# Reshaping a minibinder against a Rhodocytophaga response regulator

The surface this binder covers, on a response regulator from Rhodocytophaga, is a stretch of helices and loops where hydrophobic side chains sit among serines, threonines and acidic residues. The 75-residue minibinder meets it mainly with its first helix and first strand.

Target: MERIRQLLIIDDDLASRRLMVEAAKELFVHTKIITYPNALDALSYITTYCIPTLDNPHVFCPELILLDVNLPVIDGYEFLSELHSIEGLQHNNTSILLVSSLPYEKEKRKVALFPVLGYLEKPVTLENLRFALKNILPE

Starting design: MRDATFFGNPARFTRRIVRRLQRKARAWRPDDPIPPLVTYRLPFKASETLQLVVTIDIDEARKRVTARAQMEPIQ

Folding the sequences together gives this model.
Amino acid sequence: MERIRQLLIIDDDLASRRLMVEAAKELFVHTKIITYPNALDALSYITTYCIPTLDNPHVFCPELILLDVNLPVIDGYEFLSELHSIEGLQHNNTSILLVSSLPYEKEKRKVALFPVLGYLEKPVTLENLRFALKNILPE
Amino acid sequence: MRDATFFGNPARFTRRIVRRLQRKARAWRPDDPIPPLVTYRLPFKASETLQLVVTIDIDEARKRVTARAQMEPIQ
């Protein structure tokens, strides 16, 4: 049974984005994978397509977001703050996996401010992504 | 058309983002000789054929963030 129908990947580094897409395609067959190089584009997408209205009550939204912490202009923590400020968004159906080149120990105080699945140190590989997602992957 | 949530959310999002960016701009260091001018174009679907495009301009040298909105066809 496939639990993830839409996956969002947010990372400004092309090589890192490609690695994440490659790993995600191996783990999630038939999942729509959408990528953005910055937080503002991703927030615009979510604001546009992921808030039910009377005219469009059935929205198709990411169930998992792979989020780079180090984003230009609006960083990954600021993205999470803005995401939680969107009125009408159903936050409990979206899981966040943070991705960073920085060790968790340097970031753990900031990470603790947000309900995330985990924190994955770059480079993202099939093996470390599978391990980070083991609790939401189908058996 | 009466999609108040669609118009309301883009407007509230834009105001929040511009406010956040303006606060960040005040903290930027002015030590670079040529600061970047960065533009974001953020589409918000209004219908099957039209989108509201919010353009956010960031002028690091002037520590200024501005936004404008325009209805455009979806290409």

Every structure and outcome here is computed rather than measured, with effects judged by comparing predicted interfaces. Each step modifies the incumbent, the best design so far. Residues are the binder's unless marked as the target's.

Step 1. Problem: Are F6L, K24L and K45T a gain or a loss for binding? Solution: A large predicted loss. In the starting design, helix residue Lys24 forms a salt bridge with target Glu78 and a hydrogen bond to the backbone of target Val73. Leucine can do neither, but the variant cannot be placed reliably, so the cause is uncertain.

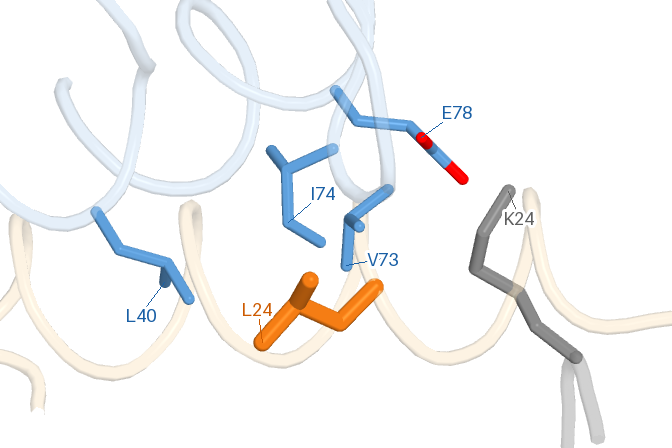
K24L overlaid on the earlier pose, with the old side chain gray, the new one orange, and target Leu40, Val73, Ile74 and Glu78 blue. Dashes in these pictures mark polar contacts in a single prediction; the discussion ignores those that don't recur across predictions.

Step 2. Problem: N9R with E48R: good idea or bad? Solution: Bad; predicted binding drops sharply. Asn9, on the helix, rests against target Ile51, while loop residue Glu48 has no steady partner. With the arginines, no dependable pose emerges to explain the drop.

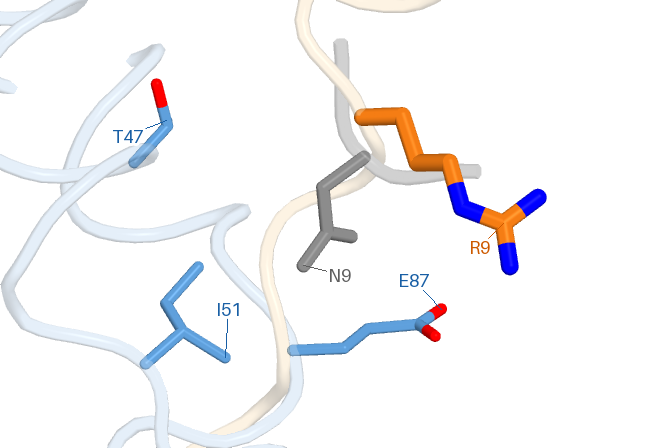
N9R with target Thr47, Ile51 and Glu87.

Step 3. Problem: Is the target held less tightly after N9W, K24N and F44Q? Solution: Yes, far less, the prediction says. The variant's placement is uncertain, but it gives up Lys24's charge and the Phe44 ring that the strand lays against target Ser44 and Thr47. Either could matter.

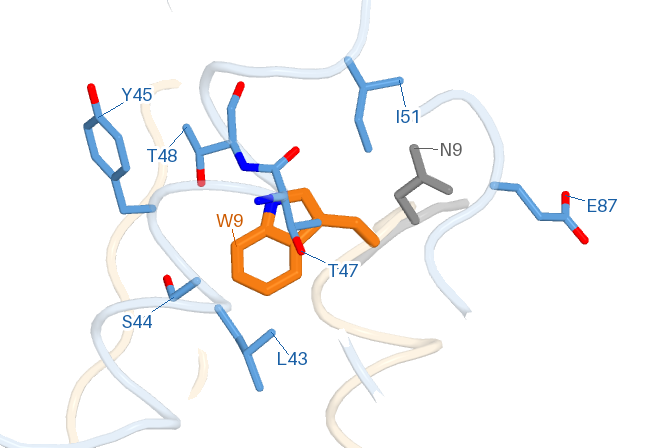
N9W overlaid on the earlier pose, with target residues including Thr47, Ile51 and Glu87.

Step 4. Problem: Do N9K, R16Q and K45Q make a stronger binder than the incumbent? Solution: No, it is predicted to be weaker. On the helix, Arg16 pairs with target Glu82 and hydrogen-bonds to target Ser85. Neutral glutamine cannot keep the salt bridge, though no trustworthy pose confirms that explanation.

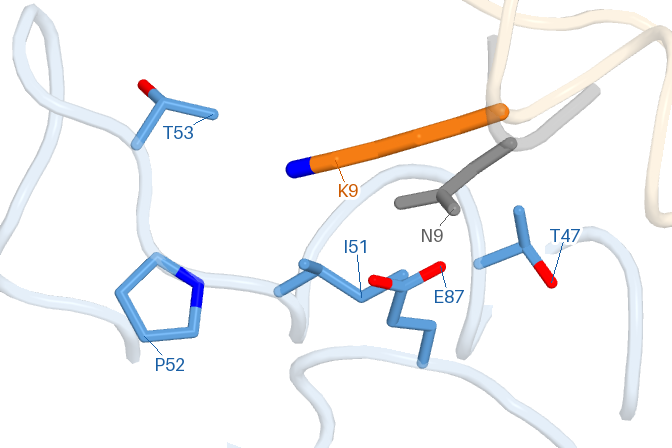
N9K with target Thr47, Ile51, Pro52, Thr53 and Glu87.

Step 5. Problem: How do T5S, I56L and E60F affect recognition of the target? Solution: Predicted recognition improves greatly, and all three carry forward. Ser5 gives up threonine's contact with target Thr53. Leu56, on the second strand, grazes target Leu40, while loop residue Phe60 brushes target Val73, against which Lys24 now packs. Removing a negative charge near an acidic target may help, but these light contacts hardly explain so large a gain.

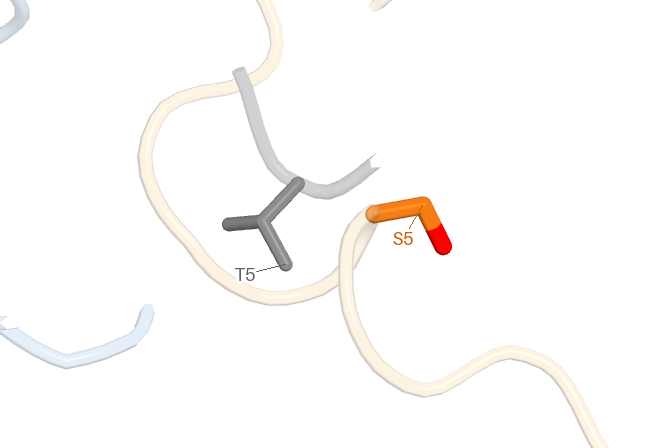
T5S, with the old binder overlaid on the new pose and no target residue close enough to draw.

Step 6. Problem: What do P10V and Q22E do to affinity? Solution: Computed affinity increases greatly, and both join the incumbent. Val10 lightly touches target Thr47, Glu22 has no steady partner, and Arg2 gains hydrogen bonds to target Thr48 and Thr53 plus a salt bridge with target Asp55. Replacing proline may regularize the helix and reposition the N-terminus, though neither change is tested alone.

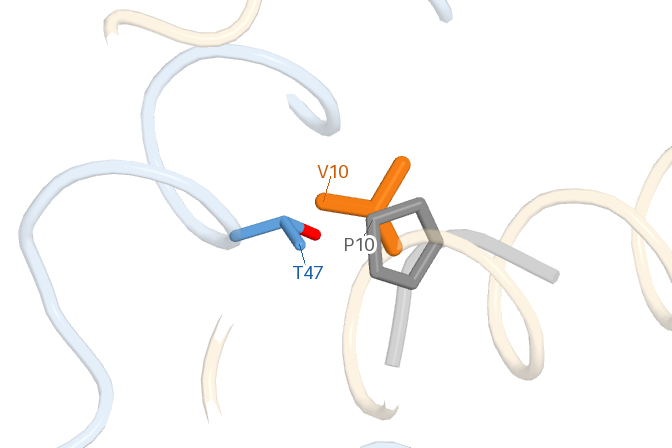
P10V with target Thr47.

Step 7. Problem: Do D3A and L42I add up to a gain or a loss? Solution: Seemingly a large loss in modelled binding. On the strand, Ile42 still meets target Leu40, but Ala3 loses the backbone hydrogen bond to target Asp55, and Arg2's hydrogen bonds go too. Asp3 may help position this loop despite facing a like charge.

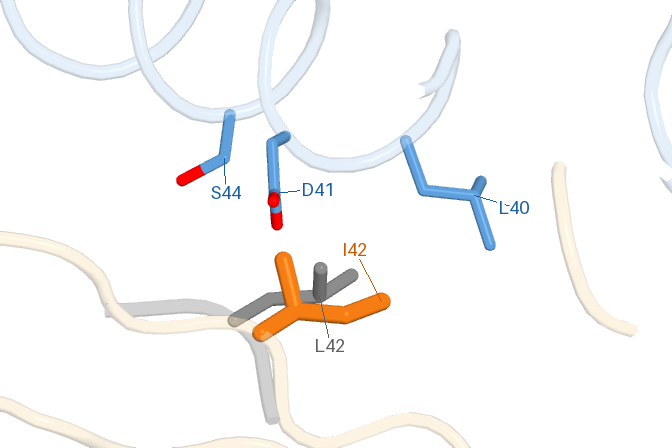
L42I with target Leu40, Asp41 and Ser44.

Step 8. Problem: Is R20V with F44Y a good idea for binding? Solution: No; predicted binding drops. Tyr44 keeps phenylalanine's contacts. On the helix, Val20 still meets target Ile74 but loses arginine's salt bridges with target Glu78 and Glu82 and its hydrogen bond to target Ser81, probably the greater cost.

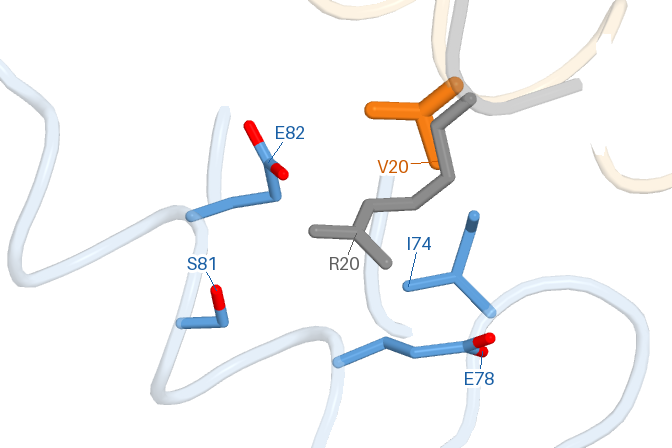
R20V with target Ile74, Glu78, Ser81 and Glu82.

Step 9. Problem: Will L21D and Y40S loosen the binder's hold? Solution: Yes, the expected hold is far looser. In the incumbent, Leu21 on the helix meets target Ile74, and Tyr40 on the strand covers target Asn38, Leu40 and Val73. Small polar replacements probably suit this greasy patch poorly, though the variant has no reliable pose.

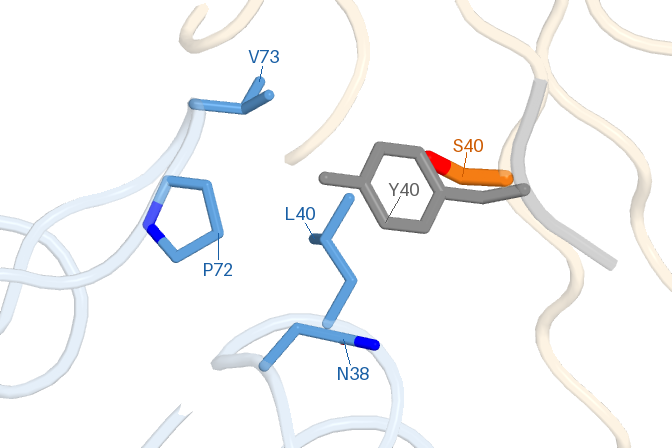
Y40S overlaid on the earlier pose, with target Asn38, Leu40, Pro72 and Val73.

Step 10. Problem: Does a variant with R20L, P43H and K45R bind more strongly than the incumbent? Solution: No, modelled binding is weaker. Leu20 preserves arginine's packing without its polar bonds, and His43 loses proline's backbone hydrogen bond to target Ser44. Arg45 stays against target Tyr49. Packing alone seems insufficient.

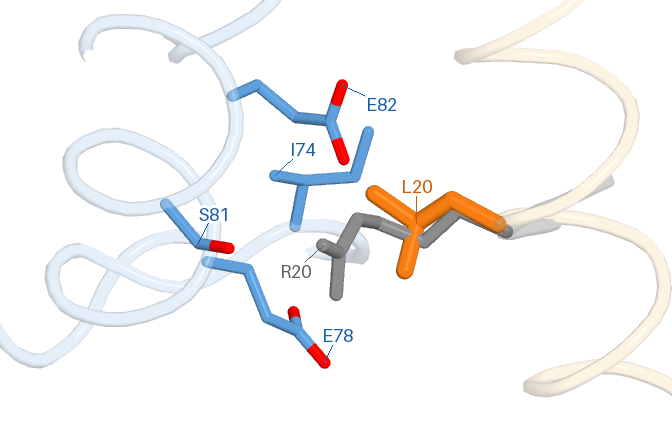
R20L with target Ile74, Glu78, Ser81 and Glu82.

Step 11. Problem: What happens to recognition with S5R and R16Y? Solution: Predicted recognition suffers. Arg5 sits more firmly against target Thr53, but Tyr16 only skims target Glu82 and Ser85. Losing Arg16's salt bridge and hydrogen bond plausibly outweighs the added packing.

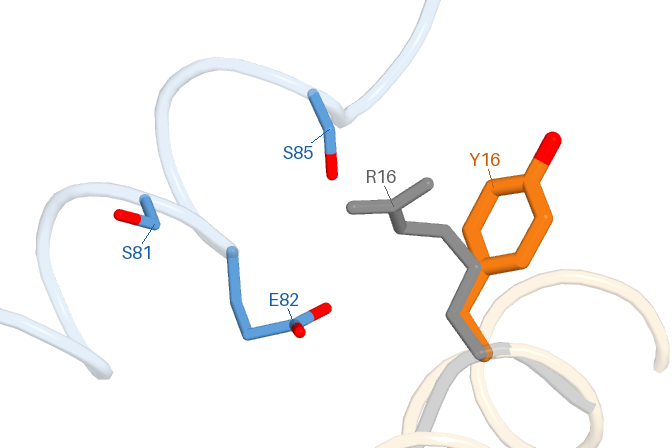
R16Y with target Ser81, Glu82 and Ser85.

Step 12. Problem: How does affinity respond to R20L, K24F and I34V? Solution: Computed affinity falls steeply. Phe24 and loop residue Val34 both keep contact with target Val73, but positions 20 and 24 lose their salt bridges. That probably leaves target Glu78 poorly compensated beside hydrophobic side chains.

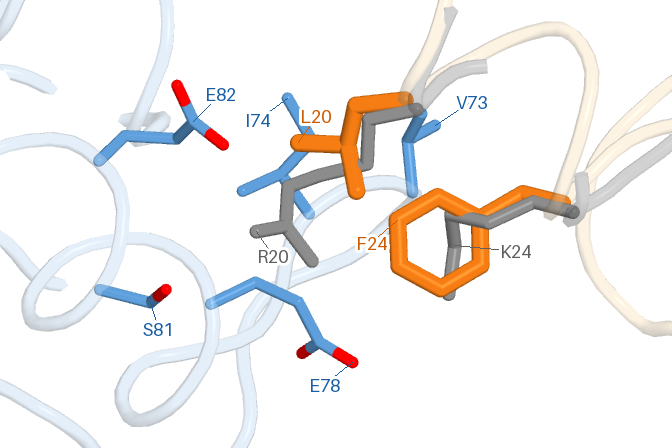
R20L and K24F with target Val73, Ile74, Glu78, Ser81 and Glu82.

Step 13. Problem: Does binding gain or lose from N9K, F44W and K45R? Solution: It is predicted to lose heavily. Position 9 shifts from target Ile51 to target Glu87, Trp44 loses target Ser44, and position 45 trades target Tyr49 for target Thr48. The larger side chains may disturb the fit, since the N-terminal bonds to target Asp55 also disappear.

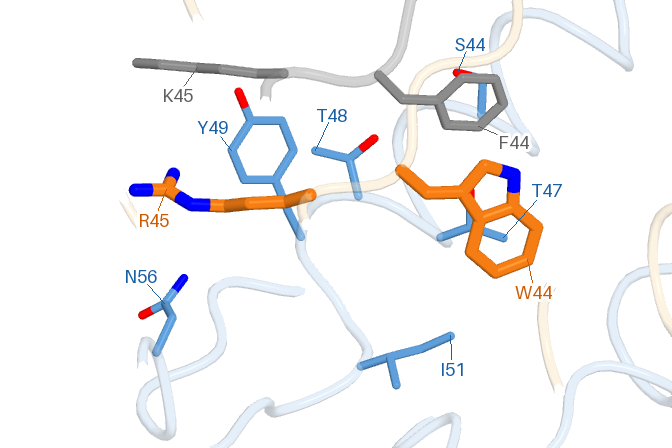
F44W and K45R with target residues including Ser44, Thr47, Thr48 and Tyr49.

Step 14. Problem: F6L, R20K and F60L: good move or bad? Solution: Bad; expected binding plunges. Lys20 keeps the charge but none of arginine's salt bridges, suggesting that the broad guanidinium group matters. Position 6 also slips from target Thr48 to target Thr47, and Leu60 leaves target Val73, so the blame may be shared.

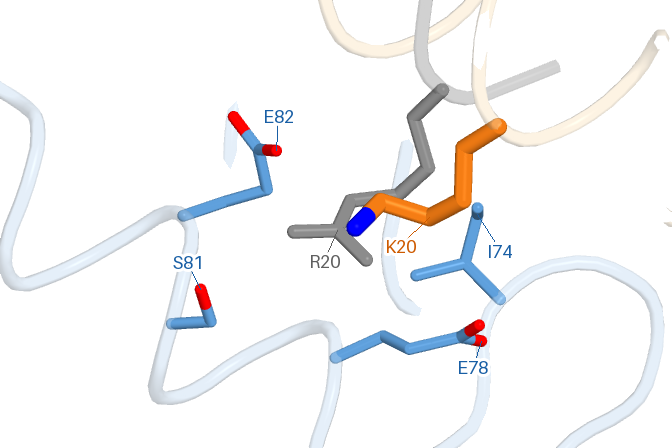
R20K with target Ile74, Glu78, Ser81 and Glu82.

Step 15. Problem: Is binding less tight after R20L, I34M and F44L? Solution: Yes, much less, as modelled. Besides the loss of Arg20's polar bonds, Met34 lets go of target Val73, and Leu44 loses target Ser44 and Thr47. A flat ring may cover those small side chains better than leucine does.

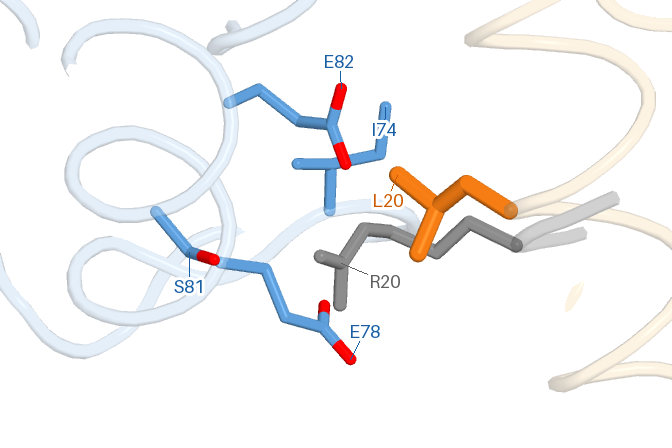
R20L with target Ile74, Glu78, Ser81 and Glu82.

Step 16. Problem: Is the binder stronger with F6M, I17A and L56E? Solution: No, it is predicted to be far weaker. Ile17, on the helix, packs against target Leu40 and Glu82, whereas alanine just reaches that leucine. Glu56 puts a charge beside the same hydrophobic residue, likely a poor match, and Met6 loses target Thr48.

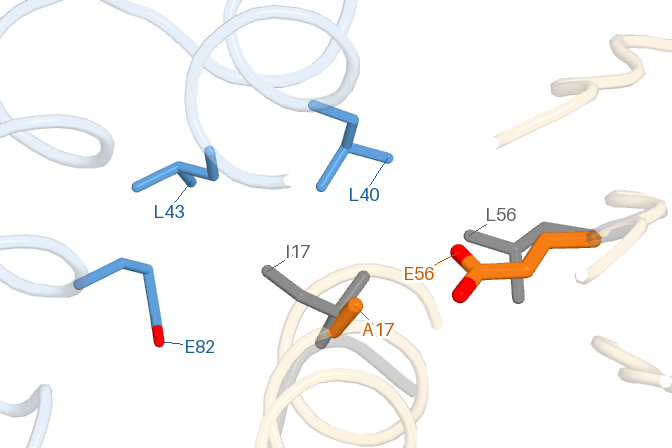
I17A and L56E with target Leu40, Leu43 and Glu82.

Step 17. Problem: How well is the target recognized after F6Y, R20L and Y40I? Solution: Modelled recognition suffers badly. Tyr6 adds a hydrogen bond to target Thr48, but Ile40 loses target Asn38 and Val73, and Leu20 forms no salt bridges. The new bond apparently cannot cover those losses.

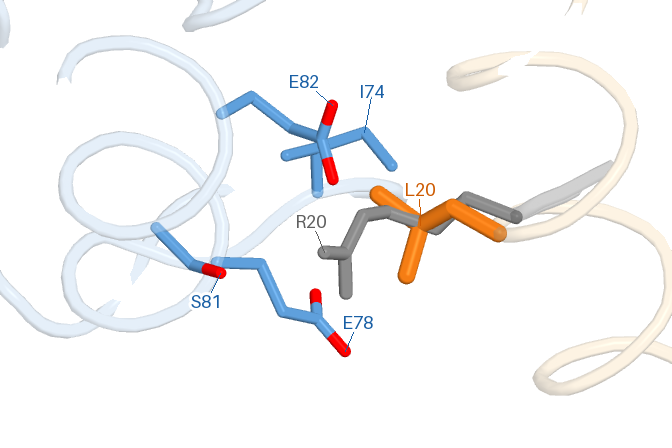
R20L with target Ile74, Glu78, Ser81 and Glu82.

Step 18. Problem: What is the effect of F13W, I34V and F44Y on affinity? Solution: Predicted affinity decreases sharply. Tyr44 keeps its partners and Val34 only grazes target Val73. Position 13 moves from target Leu43 to target Ile86, and Asn9 leaves target Ile51, hinting that tryptophan's bulk displaces the helix.

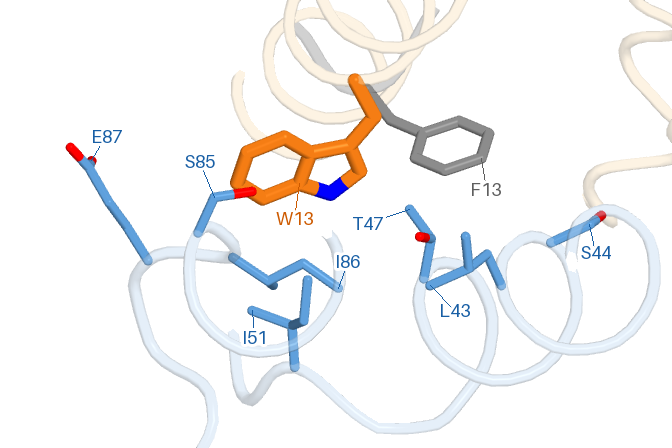
F13W with target residues including Leu43, Ile51 and Ile86.

The best design overall comes from step 6. It carries T5S, P10V, Q22E, I56L and E60F, and is predicted to bind far better than the start.

Final design: MRDASFFGNVARFTRRIVRRLERKARAWRPDDPIPPLVTYRLPFKASETLQLVVTLDIDFARKRVTARAQMEPIQ

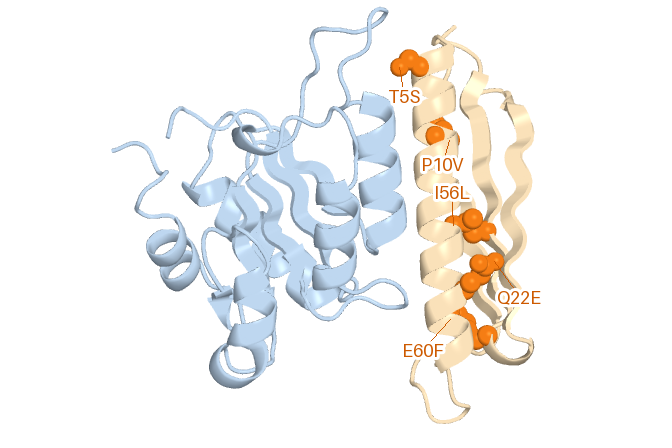
The final complex, with the target pale blue, the binder pale orange, and side chains that differ from the start as orange spheres.

What does this target want? Because the changes always come in groups, preferences at single positions are inferences. The predictions favor a helix that offers Arg16, Arg20 and Lys24 to target Glu78 and Glu82, with arginine specifically at position 20. Alongside those charges, they favor hydrophobic cover: Phe13 on target Leu43, and Ile17, Leu21, Ile34, Tyr40 and Leu42 across target Leu40, Val73 and Ile74. Phe44 lies over target Ser44 and Thr47, while Arg2 and Asp3 attach the N-terminus around target Asp55.

The predicted gains come from changes at or beyond the rim of the interface, including the removal of a helix proline. The predictions argue against neutralizing the helix's interface charges, shrinking or charging the hydrophobic contacts, and enlarging Phe13 or Phe44 to tryptophan.